A tryptophan, lined up with a tyrosine and several phenylalanines, marks this site on a chalcone isomerase family protein from Alteromonas. Beside these rings runs a helix rich in charged residues. Every structure and outcome here is computed, so all claims about binding are predictions rather than measurements.

Target: MKKRSRITVIGLFFFGFLMNNNAYANKAVVEEHIGGAEVVGEARFEYFFWDVYDVKLYTPNGEYDPNGAFALSLTYLRDFDGRDIAERSVKEMRKQGQNDSAKLDDWLAQMSSIFPDVKEGQTLTGIAHKDSGHARFFLEDKQIGLVEDEEFTQAFFDIWLGEKTSEPKLRKRLLNR

Starting 64-residue minibinder: MNLNSYITEKEAIEFGDFMIPNPKDFKKLKKLIKKLFKKKGSPEIRIKEFVKLFMKFEKERKAQ

Backbone model:
């Protein structure tokens, strides 16, 4: 009879599955949208005495192609207002050479509309579709925005992955180099 | 994190610039940082003292 041995096996498997539920959901969102979800690299972003977030770079096959599809999943280690995330993003884009103020104002408005306040433990995922055609955003497994703008997509993900990033050690770890 | 370590005025301003991306809010924080270091009369202060100032600023900024 299926009694104690099956219940024990199911219980152990079910318990382990629940403990990894957020990681599974984030990977599944990426896989659904880019056809695979292999981790290229990951790192913890620290600033002075703050741990800020853990970040993973996903690609369909584990190899990064800047013109291909990829995703960044940021699991926050402290709370941030969505407005501050959007304003930080614009500040980093400007540091990398984006100087069109009208464009930056438009992008700030879109990001402020998309990015929620995040709490410690929550994951914000950005997906760059092939040829940087658009950027899709998720809070956990729920889509929260879509920006159909190639220039935005390149500028946004270059914050972490561009050669002019203000965090070159973080980039190196994300690219597993 | 070691809250008993020290932070310079330059480092505190850099931290504030990173944490407070809004320019008007950062300008207010920067003035408070400069006032704190002037009052202490030292090129560095304990991180614990800076964190007190920063957390108070954040609480007041977000309440508005």
């Amino acid at each position: 009879m299926k009694k104690r041995s099956r219940i024990t096996v199911i219980g152990l498997f079910f318990f382990g599955f629940l403990m990894n539920n957020n990681a599974y959901a984030n990977k599944a969102v990426v896989e659904e949208h880019i056809g695979g979800a292999e981790v290229v690299g990951e790192a913890r972003f620290e600033y002075f005495f703050w741990d800020v977030y853990d970040v993973k770079l996903y690609t369909p096959n584990g190899e990064y192609d800047p013109n291909g599809a990829f995703a960044l999943s940021l699991t926050y280690l402290r709370d941030f207002d969505g407005r501050d995330i959007a304003e930080r993003s614009v500040k980093e884009m400007r540091k990398q050479g984006q100087n069109d103020s009208a464009k930056l104002d438009d992008w700030l408005a879109q990001m402020s509309s998309i990015f929620p306040d995040v709490k410690e433990g929550q994951t914000l995922t950005g997906i760059a579709h092939k040829d940087s055609g658009h950027a899709r955003f998720f809070l956990e497994d729920k889509q929260i925005g879509l920006v159909e703008d190639e220039e935005f997509t390149q500028a946004f993900f270059d914050i972490w992955l561009g050669e002019k990033t203000s965090e070159p050690k973080l980039r190196k770890r994300l690219l597993n180099r | 994190m070691n809250l008993n370590s020290y932070i310079t005025e330059k480092e505190a301003i850099e931290f504030g610039d990173f944490m407070i991306p809004n320019p008007k809010d950062f300008k207010k924080l920067k003035k408070l940082i400069k006032k704190l270091f002037k009052k202490k009369g030292s090129p560095e202060i304990r991180i614990k003292e800076f964190v007190k100032l920063f957390m108070k600023f954040e609480k007041e900024r977000k309440a508005q």

The binder's helices 1 and 3 meet the target's aromatic patch around W50, while the end of helix 1 and the following loop meet the charged helix. Each round mutates the template, the best binder so far.

## Round 1: E11K, P21G, F50I

Together, E11K, P21G and F50I rank lower than the starting design. In the template, E11 rests on target F48, F50 on target F49, and the loop's P21 on the charged helix. The variant cannot be placed reliably. Glycine may loosen the loop, but no single mutation can be blamed.

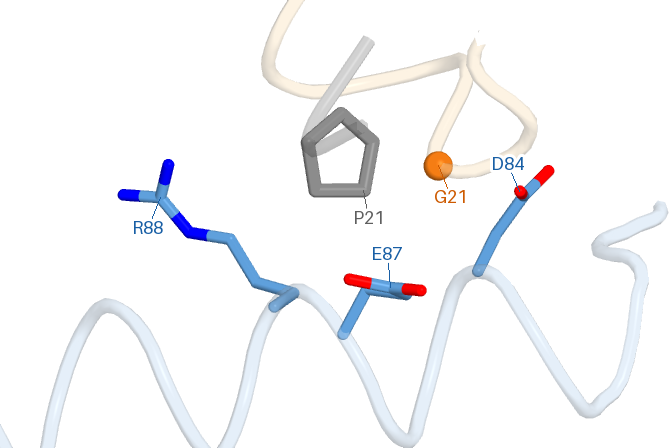
P21G near target D84, E87 and R88, with the old side chain gray, the new orange and target residues blue. The close-ups each come from a single predicted structure, whose polar contacts are dashed; the text counts only contacts that most of the models share.

## Round 2: D17K, N22D, L29I

D17K, N22D and L29I are predicted to diminish binding, and leave the pose uncertain. Binder N22 only grazes the target and L29 has no steady contact, so suspicion falls on D17K, which reverses a charge paired with target K91.

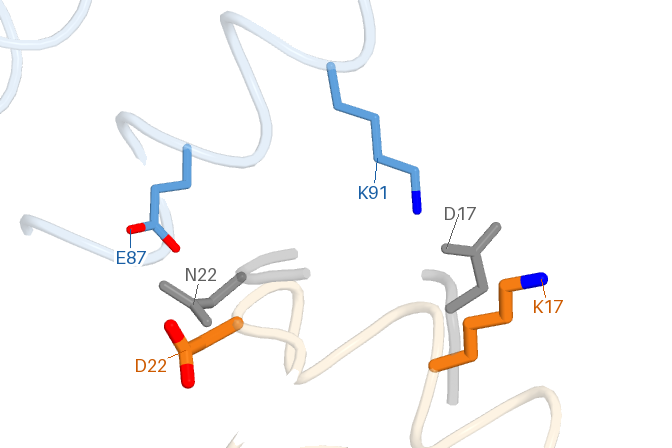
D17K and N22D with target E87 and K91.

## Round 3: M19V, N22Y, V51L

The variant carrying M19V, N22Y and V51L is inferior by the score. Template M19 reaches from helix 1 to target W50 and F80, and V51 meets target F49. Valine may be too short at position 19, though without a dependable pose that is a guess.

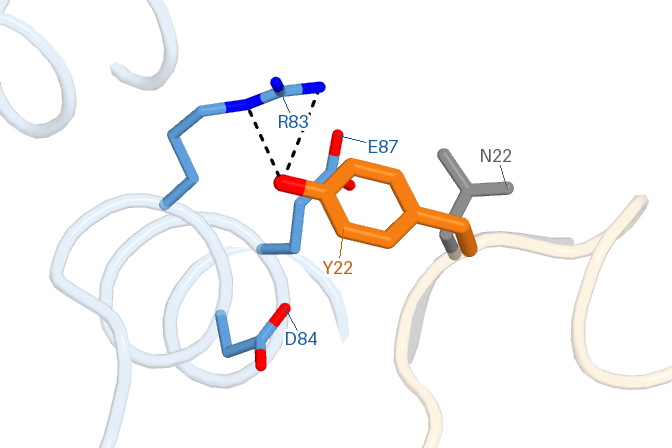
N22Y beside target R83, D84 and E87.

## Round 4: D17L, P21Y, N22R

D17L, P21Y and N22R bring a large predicted loss. No trustworthy pose emerges. Leucine cannot keep the salt bridge to target K91, and bulkier loop residues may fit poorly against the charged helix.

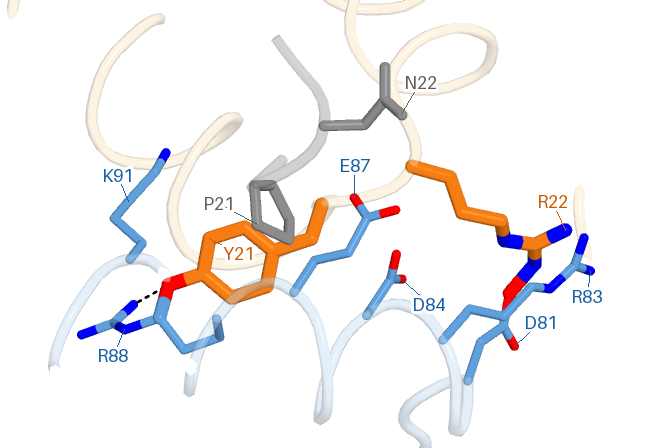
P21Y and N22R near target D84, E87, R88 and K91.

## Round 5: E14Q, M19F, M55L

With E14Q, M19F and M55L, the design is expected to be a far stronger binder and becomes the template. F19 keeps methionine's contacts with target W50 and F80 and adds Y47 and V52, plausibly because a ring fills this aromatic hollow better. Q14 stays on target F48 and hydrogen-bonds to Y47, while L55 settles against target W50, which methionine only brushed. Binder N22 also gains hydrogen bonds to target E87. The credit belongs to the set.

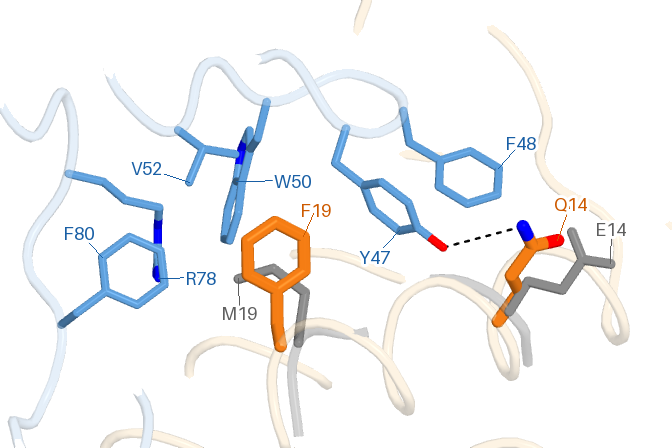
M19F and E14Q among target Y47, F48, W50, V52 and F80.

## Round 6: P21I, R61K, K62I

P21I, R61K and K62I rank far lower than the new template. K61 preserves the salt bridge to target D84, but I62 loses the one to target D81, and I21 leaves target D84. Binder D17 also lets go of target K91, suggesting that the disturbance spreads along the charged helix.

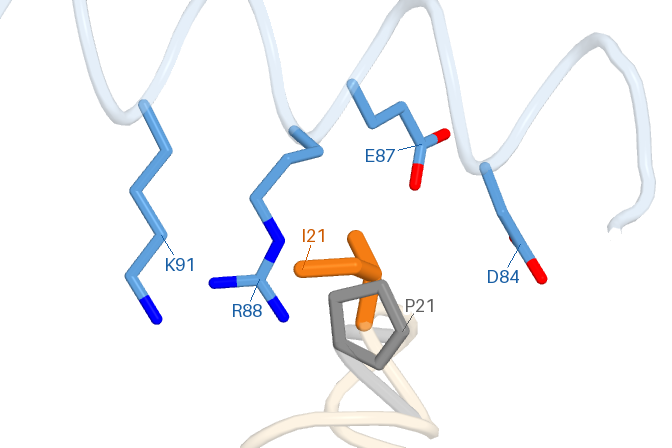
P21I near target D84, E87, R88 and K91, with the old binder laid onto the new pose.

## Round 7: I7V, F18Y, V51W

I7V, F18Y and V51W are predicted to diminish binding sharply. Position 7 stays marginal, and Y18 keeps phenylalanine's contacts with target F45, Y47 and R88. Position 51 shifts from target F49 to W50, perhaps crowding out binder L55, which loses its contact there. Binder Q14's hydrogen bond and E58's salt bridge to target R78 also go.

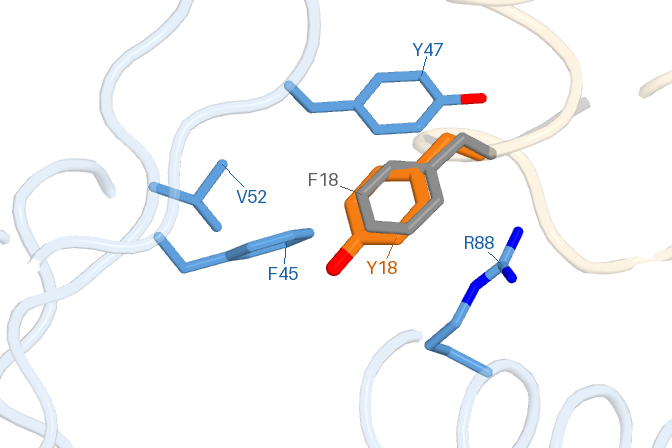
F18Y with target F45, Y47, V52 and R88.

## Round 8: F18V, P21T, F54D

F18V, P21T and F54D are far inferior by the score, with no reliable pose. They remove the loop's proline and the ring against target F45 and Y47, and put a charge where binder F54 meets target W50. Any of these could be costly.

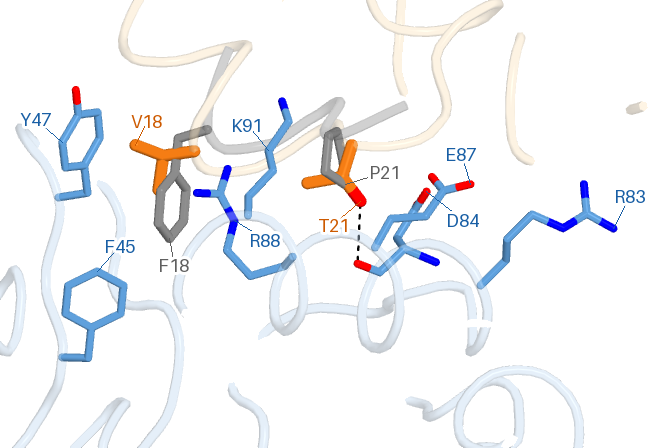
P21T and F18V near target F45, Y47, D84 and R88.

## Round 9: E11S, F19W, K62Y

A much weaker binder is expected from E11S, F19W and K62Y. Its placement is uncertain, but tryptophan may overfill the space binder F19 occupies, and tyrosine cannot replace K62's salt bridge to target D81.

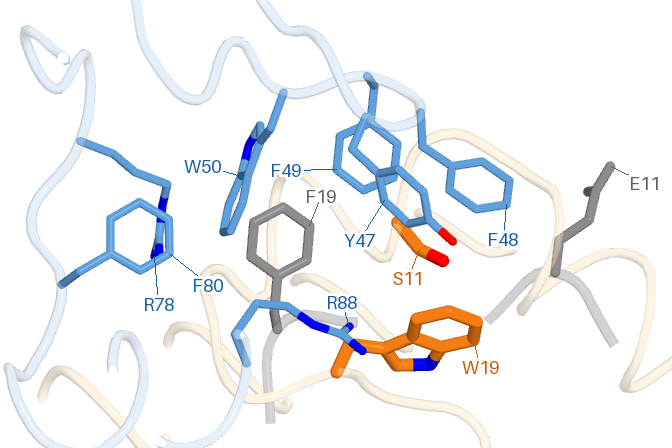
F19W and E11S, laid onto the template's pose, near target Y47, F48, W50 and F80.

## Round 10: F15Y

F15Y alone causes a large predicted loss. In helix 1, F15 lies against target F48, F49 and W50; tyrosine keeps only W50. Binder F54 and L55 also lose that tryptophan, and Q14 loses its hydrogen bond. The added hydroxyl seems to be unwelcome in this snug, nonpolar cluster.

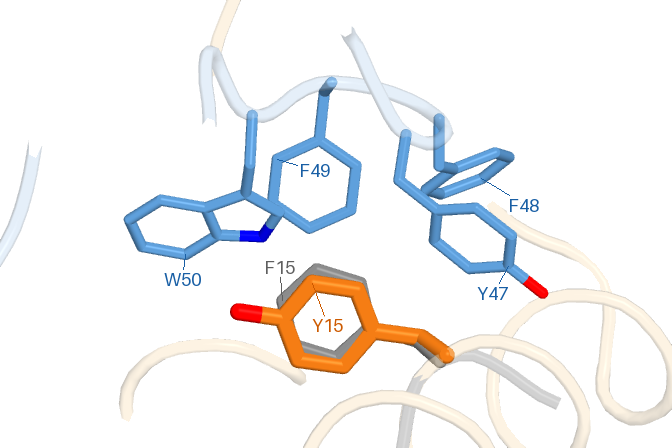
F15Y among target Y47, F48, F49 and W50.

## Round 11: F18Y, F54L, L55I

The combination of F18Y, F54L and L55I ranks lower. Y18 again retains its contacts, but L54 and I55 lose target W50, suggesting that shape matters as well as greasiness. Binder Q14's hydrogen bond and E58's salt bridge vanish as in round 7, so the shared F18Y may contribute.

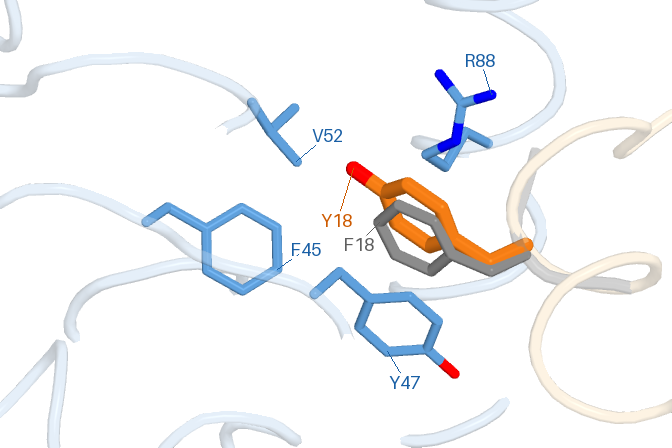
F18Y beside target F45, Y47, V52 and R88.

## Round 12: E11L, I47T, L55A

E11L, I47T and L55A are predicted to diminish binding greatly. In the template these positions touch target F48, F49 and W50, respectively. The variant has no convincing pose; polar threonine and small alanine probably weaken helix 3's hydrophobic face.

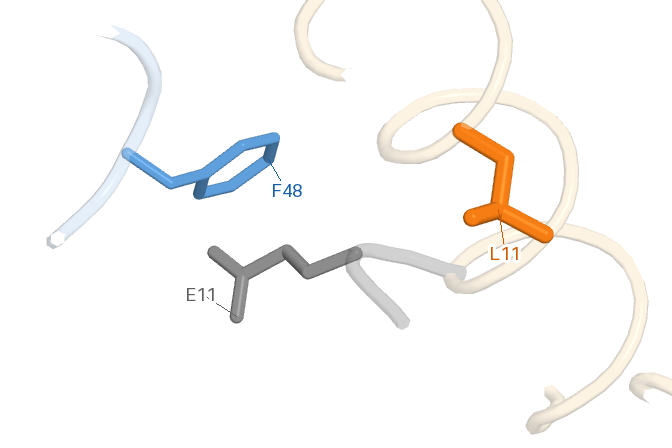
E11L, laid onto the template's pose, beside target F48.

## Round 13: D17E, P23E, K24E

D17E, P23E and K24E yield a predicted gain and are carried forward. Where D17 forms a salt bridge with target K91 alone, the longer E17 pairs with both R88 and K91. Binder P21 now touches target K91 too. In helix 2, E23 and E24 make no lasting contact, though their charge may suit these basic residues.

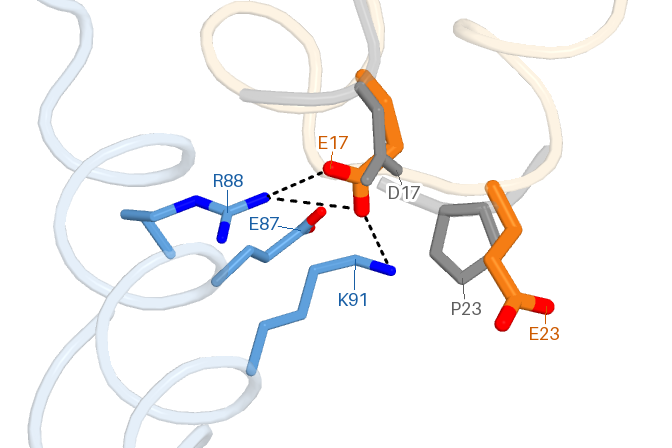
D17E and P23E with target E87, R88 and K91.

## Round 14: E58D

E58D is superior by the score and joins the template. The local contacts do not explain why: this helix 3 residue gives up a salt bridge to target R78 and sits near the like-charged target D84. Elsewhere, binder N22 loses some packing on target E87, while E23 gains a salt bridge to target K91 that may compensate.

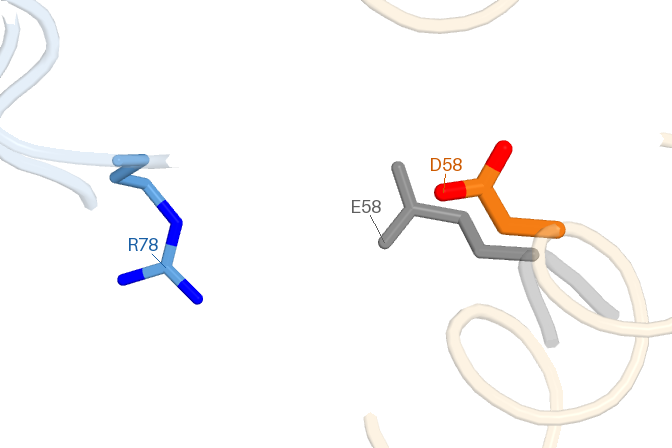
E58D with target R78.

## Round 15: F15W, V51G, R61T

F15W, V51G and R61T rank far lower, and the pose becomes unreliable. Tryptophan may crowd the aromatic patch, glycine removes the side chain against target F49, and threonine cannot form R61's salt bridge to target D84.

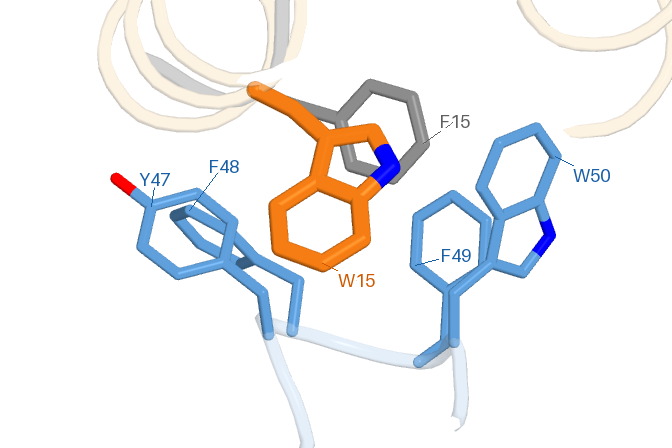
F15W, laid onto the template's pose, among target Y47, F48, F49 and W50.

## Round 16: E11N, P21V, E23R

E11N, P21V and E23R are expected to make a much weaker binder. N11 still meets target F48, but V21 loses target D84 and K91, and binder positions 17 and 23 both lose their salt bridges to that lysine. The damage appears to center on the charged helix.

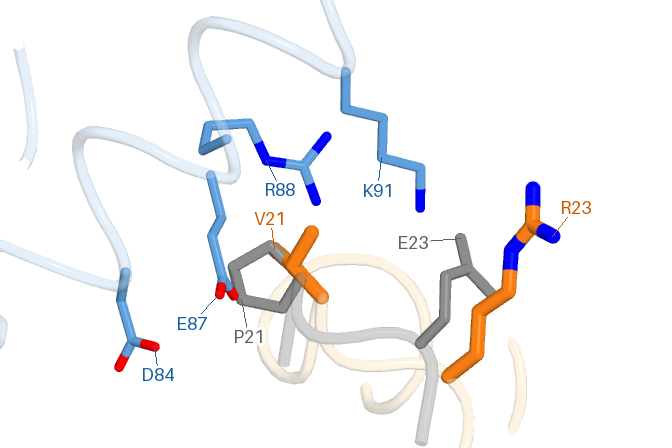
P21V and E23R near target D84, E87, R88 and K91.

## Round 17: E17Q, F18G, F19Y

A large predicted loss follows E17Q, F18G and F19Y. Neutral Q17 forfeits the salt bridges, G18 has no ring to lay against target F45, Y47 and R88, and Y19 loses target V52. New backbone hydrogen bonds to target Y47 apparently cannot make up the difference.

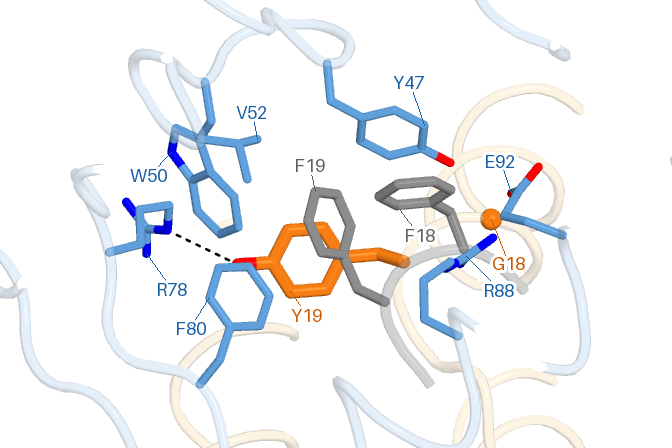
F19Y and F18G among target Y47, W50, V52, F80 and R88.

## The resulting design

The best design is the round 14 template, which ranks far higher than the start and carries E14Q, D17E, M19F, P23E, K24E, M55L and E58D.

Final sequence: MNLNSYITEKEAIQFGEFFIPNEEDFKKLKKLIKKLFKKKGSPEIRIKEFVKLFLKFDKERKAQ

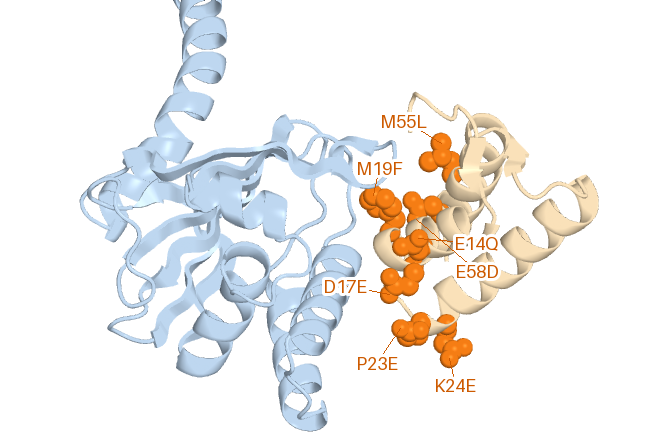
The final complex, with the target pale blue, the binder pale orange and side chains that differ from the start as orange spheres.

At the aromatic patch, the predictions favor phenylalanine at binder positions 15, 18 and 19. Helix 3 backs them with hydrophobic side chains: I47, F50 and V51 against target F49, and F54 and L55 against target W50.

On the charged side, they favor glutamate at binder position 17 for target R88 and K91, another at 23 for K91, and proline at 21. Binder R61 and K62 supply positive charge for target D84 and D81. Aspartate is preferred to glutamate at 58, for unclear reasons.

The predictions argue against adding hydroxyls or bulk to the central phenylalanines, shrinking the hydrophobic contacts, replacing P21, and neutralizing or reversing the charges at 17, 23, 61 and 62. Among these warnings only F15Y is isolated; the rest are inferred from mutations made together.